The target is 1-acyl-sn-glycerol-3-phosphate acyltransferase from Pectinatus, possibly shown as a single domain.

Target sequence: MNFGYRFLHRFFYIIYKVFFSAKSYNAQEVPYDGGLIIAANHLSNWDPMLISCFLKRPVGYMAKQELFNVPVLGMALKNLYSFPVRRGAFDKTAIKTAINRLKGGECMGVFPEGHRSKDGKMQQAATGVALIAAKTQVPVIPTAVINTNKIFKLGSFFPVIKVIYGQPLYYTGDKVDKAQLQEFTDKIMQQIQNLINSDKT
Starting nanobody, numbered sequentially along the chain: QVQLVESGGGLVQPGGSLRLSCAASGSISSFAFVGWYRQAPGEQRESVASMNRKGGAFYADSVKGRFTISRDNAKNTVALQMNSLKPEDTAVYYCHAYLGKKKGSSQYWGQGTQVTVSS

Structure prediction before any mutation:
């Protein structure tokens, strides 16, 4: 873990804890070593660092290529073990890069929806996460982020934000085909939704 | 390479208990995850319990409070204590391990042991 990552990790941890009363659930269950996918719903630009700041290992993300050219932000993204993508999270190049990093023992954060939710509800996911999991055979940790879309909004300017890590899912299909990839994708999304729903009780 | 062998399955009455054991041919302290999965006829394999390297445990909601996962690093075994068994717990139970290395990470599955809960 490089110095830049340690600084950003600690900085955002303090911000989230102090200003947003951030809570994490089951972070201790997330492995410290080996290839691992964190699959989460996506509500806000605050989500990657919220997921990362409660974990004791670096989590890499896909980020738009143009963001790497922005001063300070581009340096921060490199220090966060992120990599650039041209056409979104699941183009062929991004998938190959993610597979290589996961086989190298890195942890990757992925948002199966491919974009932030406009209304806070989960949307139809692409099968790219399932394909990466099938090709690497690494665990997928379904993860829920809660209330990050309310940060600095009227009526809830300083919301209580949460991250809930679930149990590992594994691609157990006997083939890598469209139907089995969709089935696994649906399982991932259902587990994320179950985690979101567990917060409302 | 790594082999996982389950034991302790069998027939038990509702409300009874069983203890499943999984012996590993390698050091289990090197696995990022160890755990138990089950598959009933006509269903997909589902997670029952898992444990990370530091002993953090997770349980499926359907078994919380009834099942306990444990491990013995000295004996290279992972155990699942199953109490208050219900007919719905009837399945083939599989030991699972994930070797989280920087290179050469792999999943390992046992052959399975049948657990039947029936009057």

Every structure and every binding effect described here is a computer prediction; nothing has been measured in a laboratory.

Q107F replaces a CDR3 glutamine with phenylalanine. The variant ranks far worse than the starting design, which therefore remains the template. In the template, Q107 hydrogen-bonds to the target's Q137 and lies against its Y170. Phenylalanine could still offer a ring to Y170, but it cannot hydrogen-bond through its side chain, and that is a likely part of the loss. The variant's own pose is too uncertain to show what F107 touches.

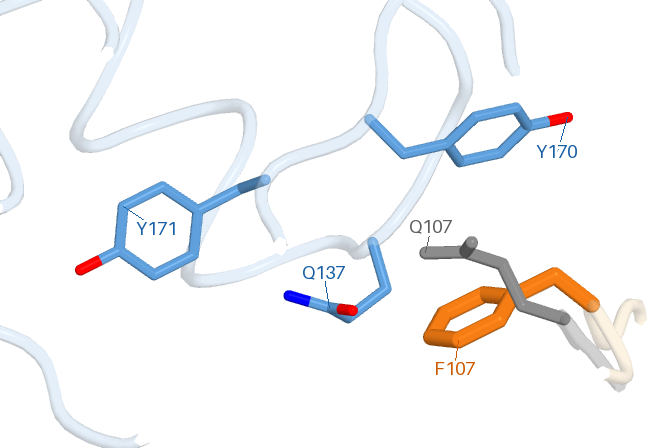
Close-up of Q107F, with the old side chain in gray, the new one in orange and the target's Q137, Y170 and Y171 in blue. The close-ups each come from a single predicted structure, whose polar contacts are dashed; the discussion ignores those that don't recur across predictions.

A32R puts a long, charged arginine in place of a small CDR1 alanine. It is predicted to destabilize the complex strongly, so the template is unchanged. A32 makes only slight contact with the target's P31 and D33. The acidic D33 might seem to invite a positive charge, but the size of arginine probably outweighs that attraction at a spot occupied by so small a residue. The model gives no dependable placement for R32.

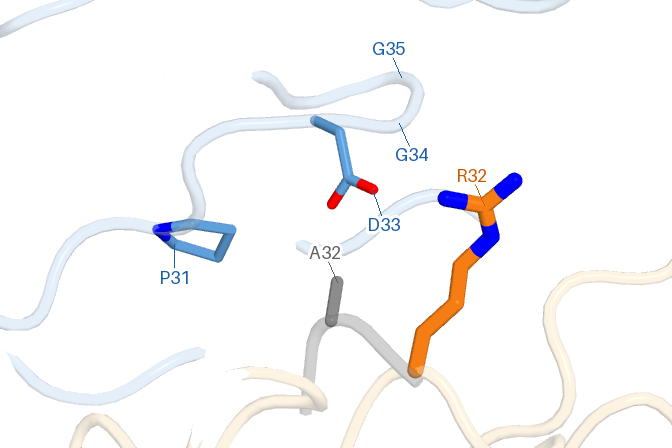
Close-up of A32R near the target's P31, D33, G34 and G35.

G100N and K101A change two neighboring CDR3 residues together. Computed binding goes down, and neither edit is kept. In the template, G100 lightly meets the target's G34, and K101 lightly meets G105. Asparagine adds a side chain where there was none, while alanine removes a long, charged one. Either change could be responsible, and the variant's pose is too unsure to separate them.

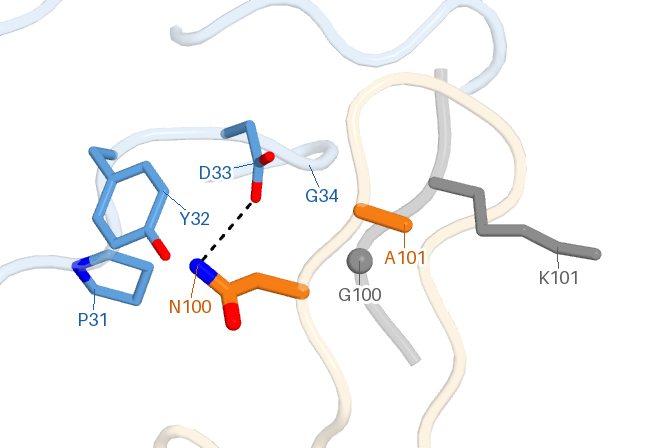
Close-up of G100N and K101A beside the target's P31, Y32, D33 and G34.

G100E and Q107E place two acidic residues in CDR3. Predicted binding is greatly reduced, and the template stands. G100 sits lightly against the target's G34, while Q107 holds its hydrogen bond to Q137 and its contact with Y170. Glutamate is close to glutamine in size but carries a negative charge, so a charge penalty is plausible at 107. The added bulk at 100 may matter as much, and without a reliable pose the two effects cannot be divided.

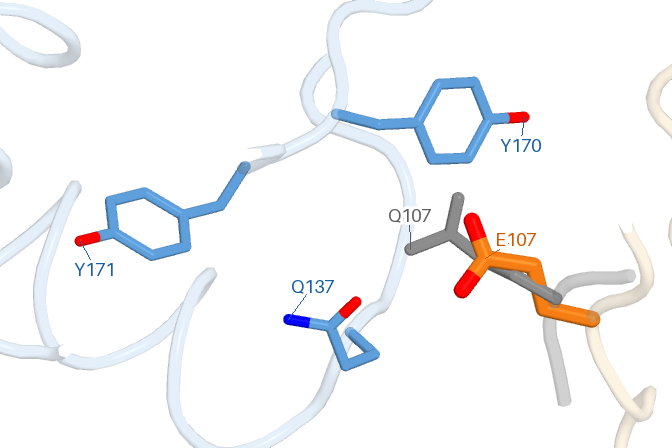
Close-up of Q107E laid onto the earlier design's pose, with the target's Q137, Y170 and Y171.

G100T tests position 100 alone, exchanging glycine for threonine. The variant ranks worse, and the template keeps its glycine. With no second edit to share the blame, this result points to the position itself. G100 has only a slight contact with the target's G34, so little direct binding is there to lose; more likely, the added side chain crowds the site. The predicted pose is not firm enough to confirm this.

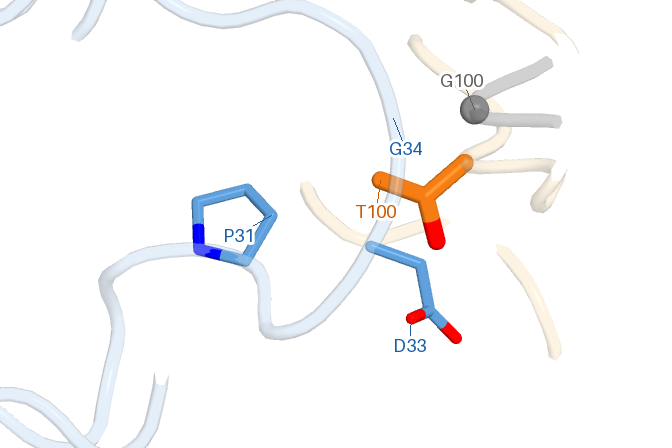
Close-up of G100T near the target's P31, D33 and G34.

S50E and S105R introduce a negative charge in CDR2 and a positive one in CDR3. Together they are predicted to impair binding severely, and both are dropped. S50 lies lightly against the target's Q167 and P168, whereas S105 has no lasting contact with the target. A charged group gains little from a proline, which may count against E50. The effect of R105 cannot be separated from it, and the variant has no trustworthy pose.

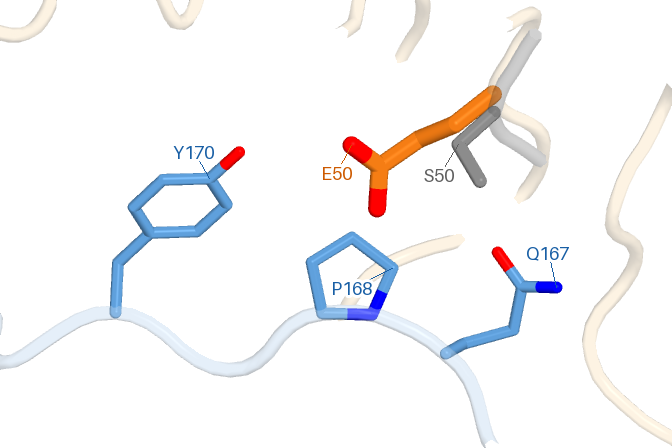
Close-up of S50E laid onto the earlier design's pose, with the target's Q167, P168 and Y170.

S30R and K54R add an arginine in CDR1 and exchange one basic residue for another in CDR2. Predicted binding is essentially unchanged, so the template is not replaced. Position 30 has no lasting target contact before or after. At 54, lysine rests on the target's Y32, while arginine rests on Q28 instead. Both side chains are long and positively charged, which may be why one contact substitutes for the other at no clear gain.

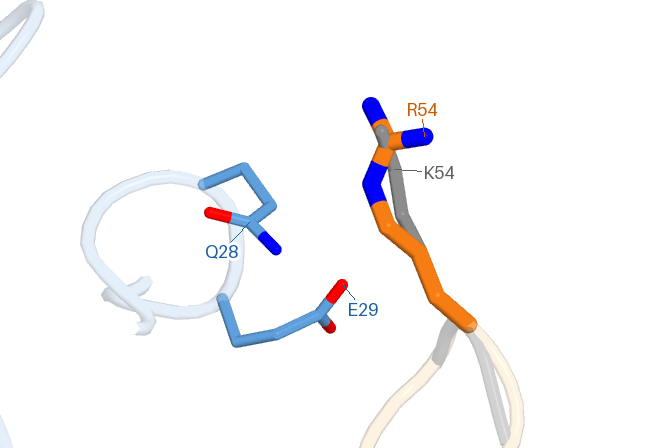
Close-up of K54R near the target's Q28 and E29, with the old binder laid onto the new pose.

S50N swaps a small polar CDR2 residue for a somewhat larger one. Computed binding stays about the same, and the template retains S50. The serine's light contact with the target's Q167 and P168 becomes fuller packing on P168. Elsewhere, the binder's N52 gains a hydrogen bond to E29, and Q107 packs on Q137. These additions do not translate into a better rank, and the contacts do not say why. The position does appear to accept a modest, uncharged side chain.

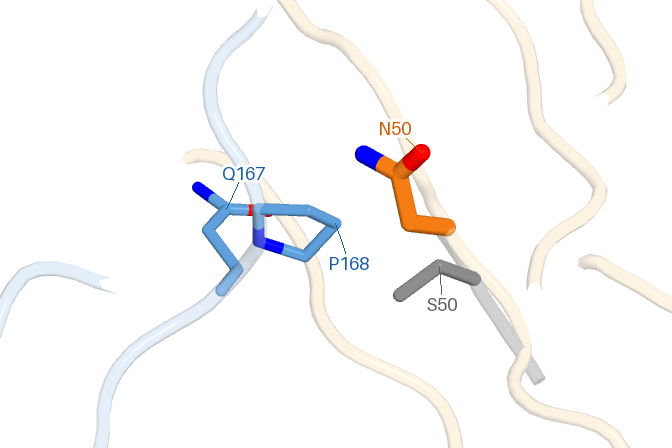
Close-up of S50N against the target's Q167 and P168.

F33Y adds a hydroxyl group to a CDR1 aromatic ring. The variant ranks better and becomes the new template. F33 packs on the target's P31, P139 and P168. Y33 keeps P31 and P168, gives up P139, and gains a hydrogen bond to the backbone of E29. The binder's F58 also picks up packing on Y165. Tyrosine probably suits this site because it keeps an aromatic face for the prolines while adding a polar group.

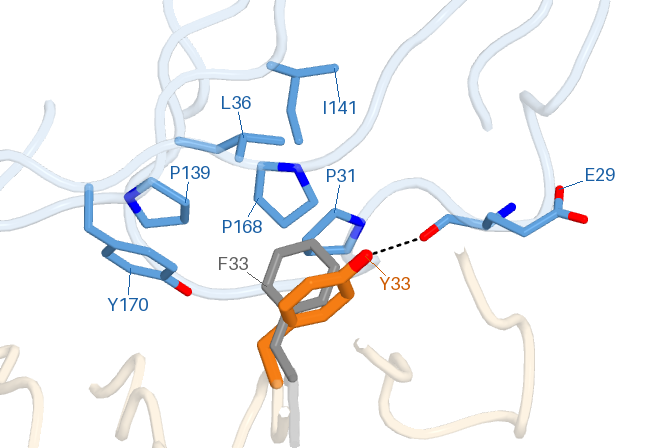
Close-up of F33Y among the target's E29, P31, L36, P139, I141, P168 and Y170.

Q107V returns to the CDR3 glutamine, now with a smaller nonpolar replacement. It is predicted to impair binding, and the template keeps Q107. Valine still packs on the target's Q137 and Y170, as glutamine does, but the hydrogen bond to Q137 is gone. The binder's H96 gains a hydrogen bond to Y170, while Y33 loses its bond to the backbone of E29. As with phenylalanine, the missing polar group is a reasonable explanation: packing alone does not seem to be enough here.

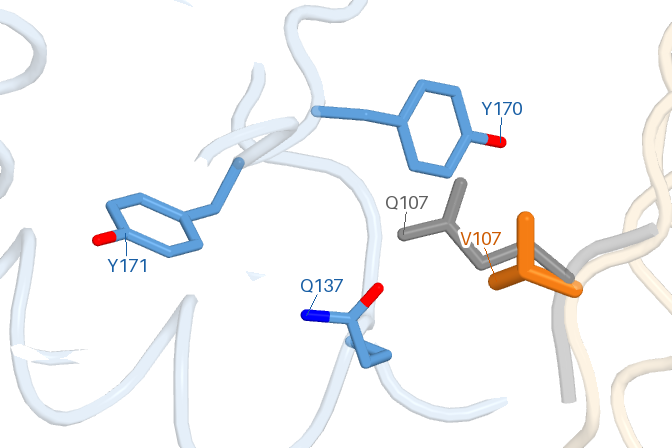
Close-up of Q107V beside the target's Q137, Y170 and Y171.

K54R and G56F alter two CDR2 positions at once. Together they are predicted to improve binding, and both are carried into the new template. R54 leaves the target's Y32, packs on Q28 and E29, and forms a salt bridge with E29. F56 packs on E29, where G56 had only brushed Q28 and E29. There are costs: Y33 loses its hydrogen bond to the backbone of E29, and N52 loses one to the backbone of Q28. The opposite charges of R54 and E29 offer a plausible reason for the gain, but F56 is never tested alone, so the credit stays shared.

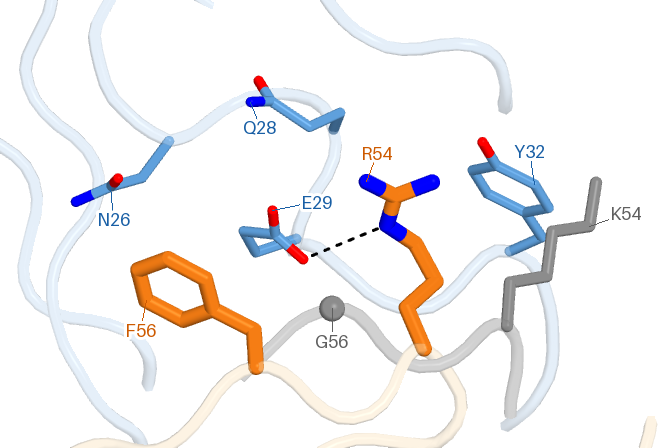
Close-up of K54R and G56F near the target's N26, Q28, E29 and Y32.

Y98L replaces a CDR3 tyrosine with leucine. The variant ranks far worse, and the template is kept. Y98 hydrogen-bonds to the backbone of the target's G35 and packs on V138, P139 and Y170. Leucine is also greasy, but it has neither the hydroxyl nor the aromatic ring, and losing both probably explains much of the drop. No dependable pose shows where L98 goes.

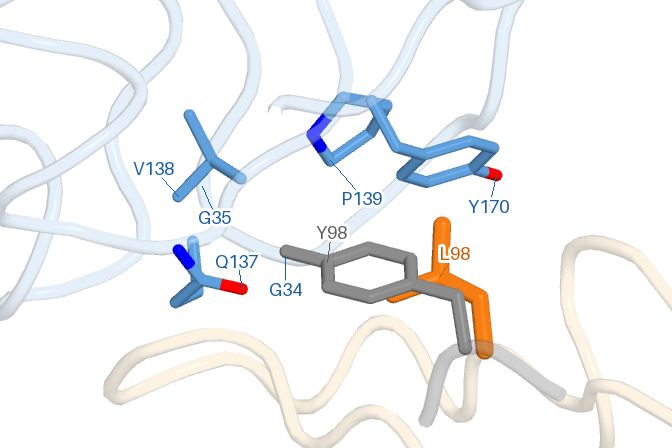
Close-up of Y98L near the target's G34, G35, Q137, V138, P139 and Y170.

N52H places a histidine ring at a CDR2 asparagine. It is predicted to destabilize the complex strongly, and N52 stays in the template. That asparagine hydrogen-bonds to E29 of the target, through both the backbone and the side chain of E29. Histidine is polar too, so polarity alone does not account for the result; its larger size is a likelier problem. The uncertain pose leaves this as an inference.

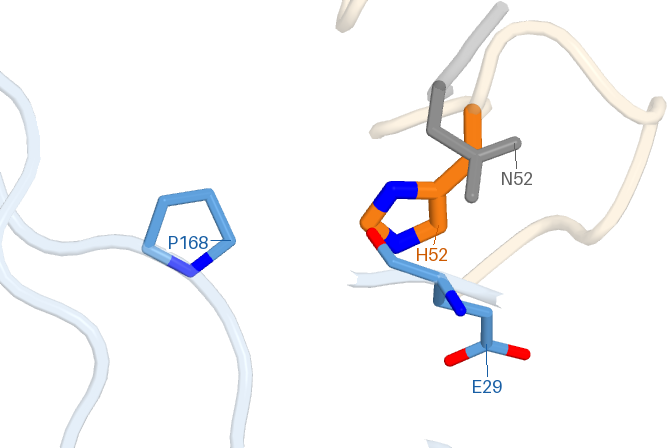
Close-up of N52H beside the target's E29 and P168.

G100T is tried again, this time in the improved template. Computed binding goes down sharply, and G100 is kept. Here the pose can be read: T100 hydrogen-bonds to the target's D33 and packs on D33 and G34, where glycine made only light contact. In exchange, F58 loses its packing on P168, and K102 loses a backbone-to-backbone hydrogen bond with G105. The bulk of the new side chain may disturb these neighbors, so a new local contact need not mean better predicted binding.

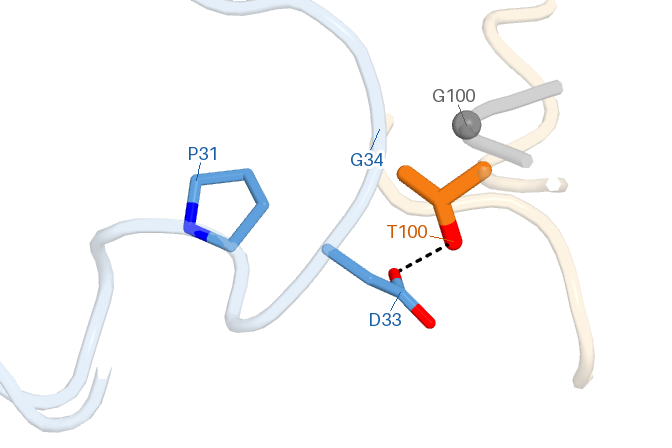
Close-up of G100T near the target's P31, D33 and G34.

N52S shortens the CDR2 asparagine to serine. Predicted binding is improved, and the variant becomes the template. S52 keeps a hydrogen bond to the side chain of the target's E29 and packs on it, but gives up the one to the E29 backbone. F56 gains packing on N26, while Y98 loses V138 and K102 loses its backbone bond with G105. The contacts do not fully explain the gain, though a small polar residue may simply fit better here.

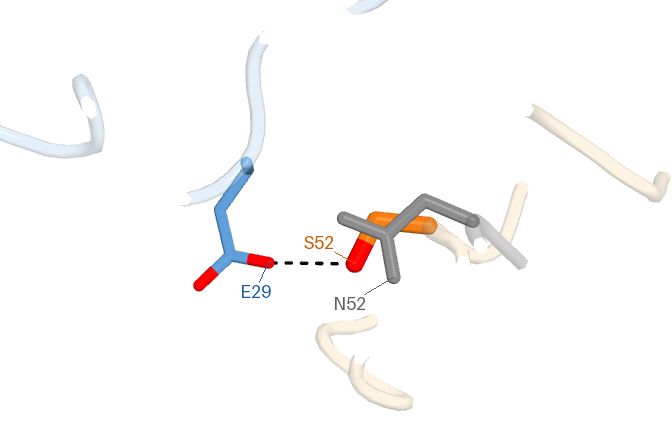
Close-up of N52S at the target's E29.

The overall best design carries F33Y, K54R, G56F and N52S, and it ranks far better than the starting nanobody.

Final sequence: QVQLVESGGGLVQPGGSLRLSCAASGSISSFAYVGWYRQAPGEQRESVASMSRRGFAFYADSVKGRFTISRDNAKNTVALQMNSLKPEDTAVYYCHAYLGKKKGSSQYWGQGTQVTVSS

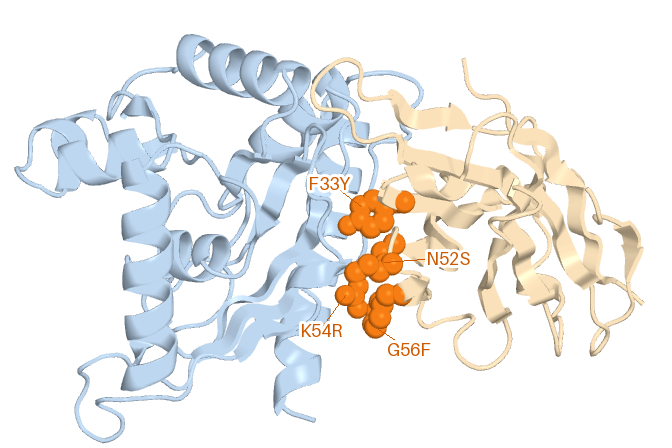
The whole final complex, with the target in pale blue, the binder in pale orange and the side chains that differ from the start as orange spheres.

What the predictions favor for this target is a binder that meets a few distinct patches, each with its own kind of side chain. Around the target's E29, they favor a small polar residue at 52, with serine ahead of asparagine and histidine strongly disfavored. Arginine at 54 and phenylalanine at 56 do well together, with R54 supplying a charge opposite to that of E29. Their separate shares are unknown, and K54R paired with S30R brings no clear change.

Near the target's prolines, tyrosine at 33 ranks above phenylalanine. At 98, tyrosine is strongly preferred to leucine, in keeping with its mix of aromatic packing and hydrogen bonding. At 107, glutamine should stay: it pairs with Q137 and rests on Y170, while phenylalanine and valine both rank lower. Glutamate also fares badly there, though only in company with G100E.

Some positions call for restraint. Glycine at 100 is best left alone, since threonine lowers the predicted ranking in two different templates, and the pairs containing asparagine or glutamate there also do worse. Alanine at 32 should not give way to arginine. Position 50 tolerates asparagine without gain, while glutamate there is a doubtful choice, tested only alongside S105R. Overall, the predictions favor matching charge and polarity at E29 and Q137, keeping tyrosines by the prolines, and avoiding bulk where the binder is small.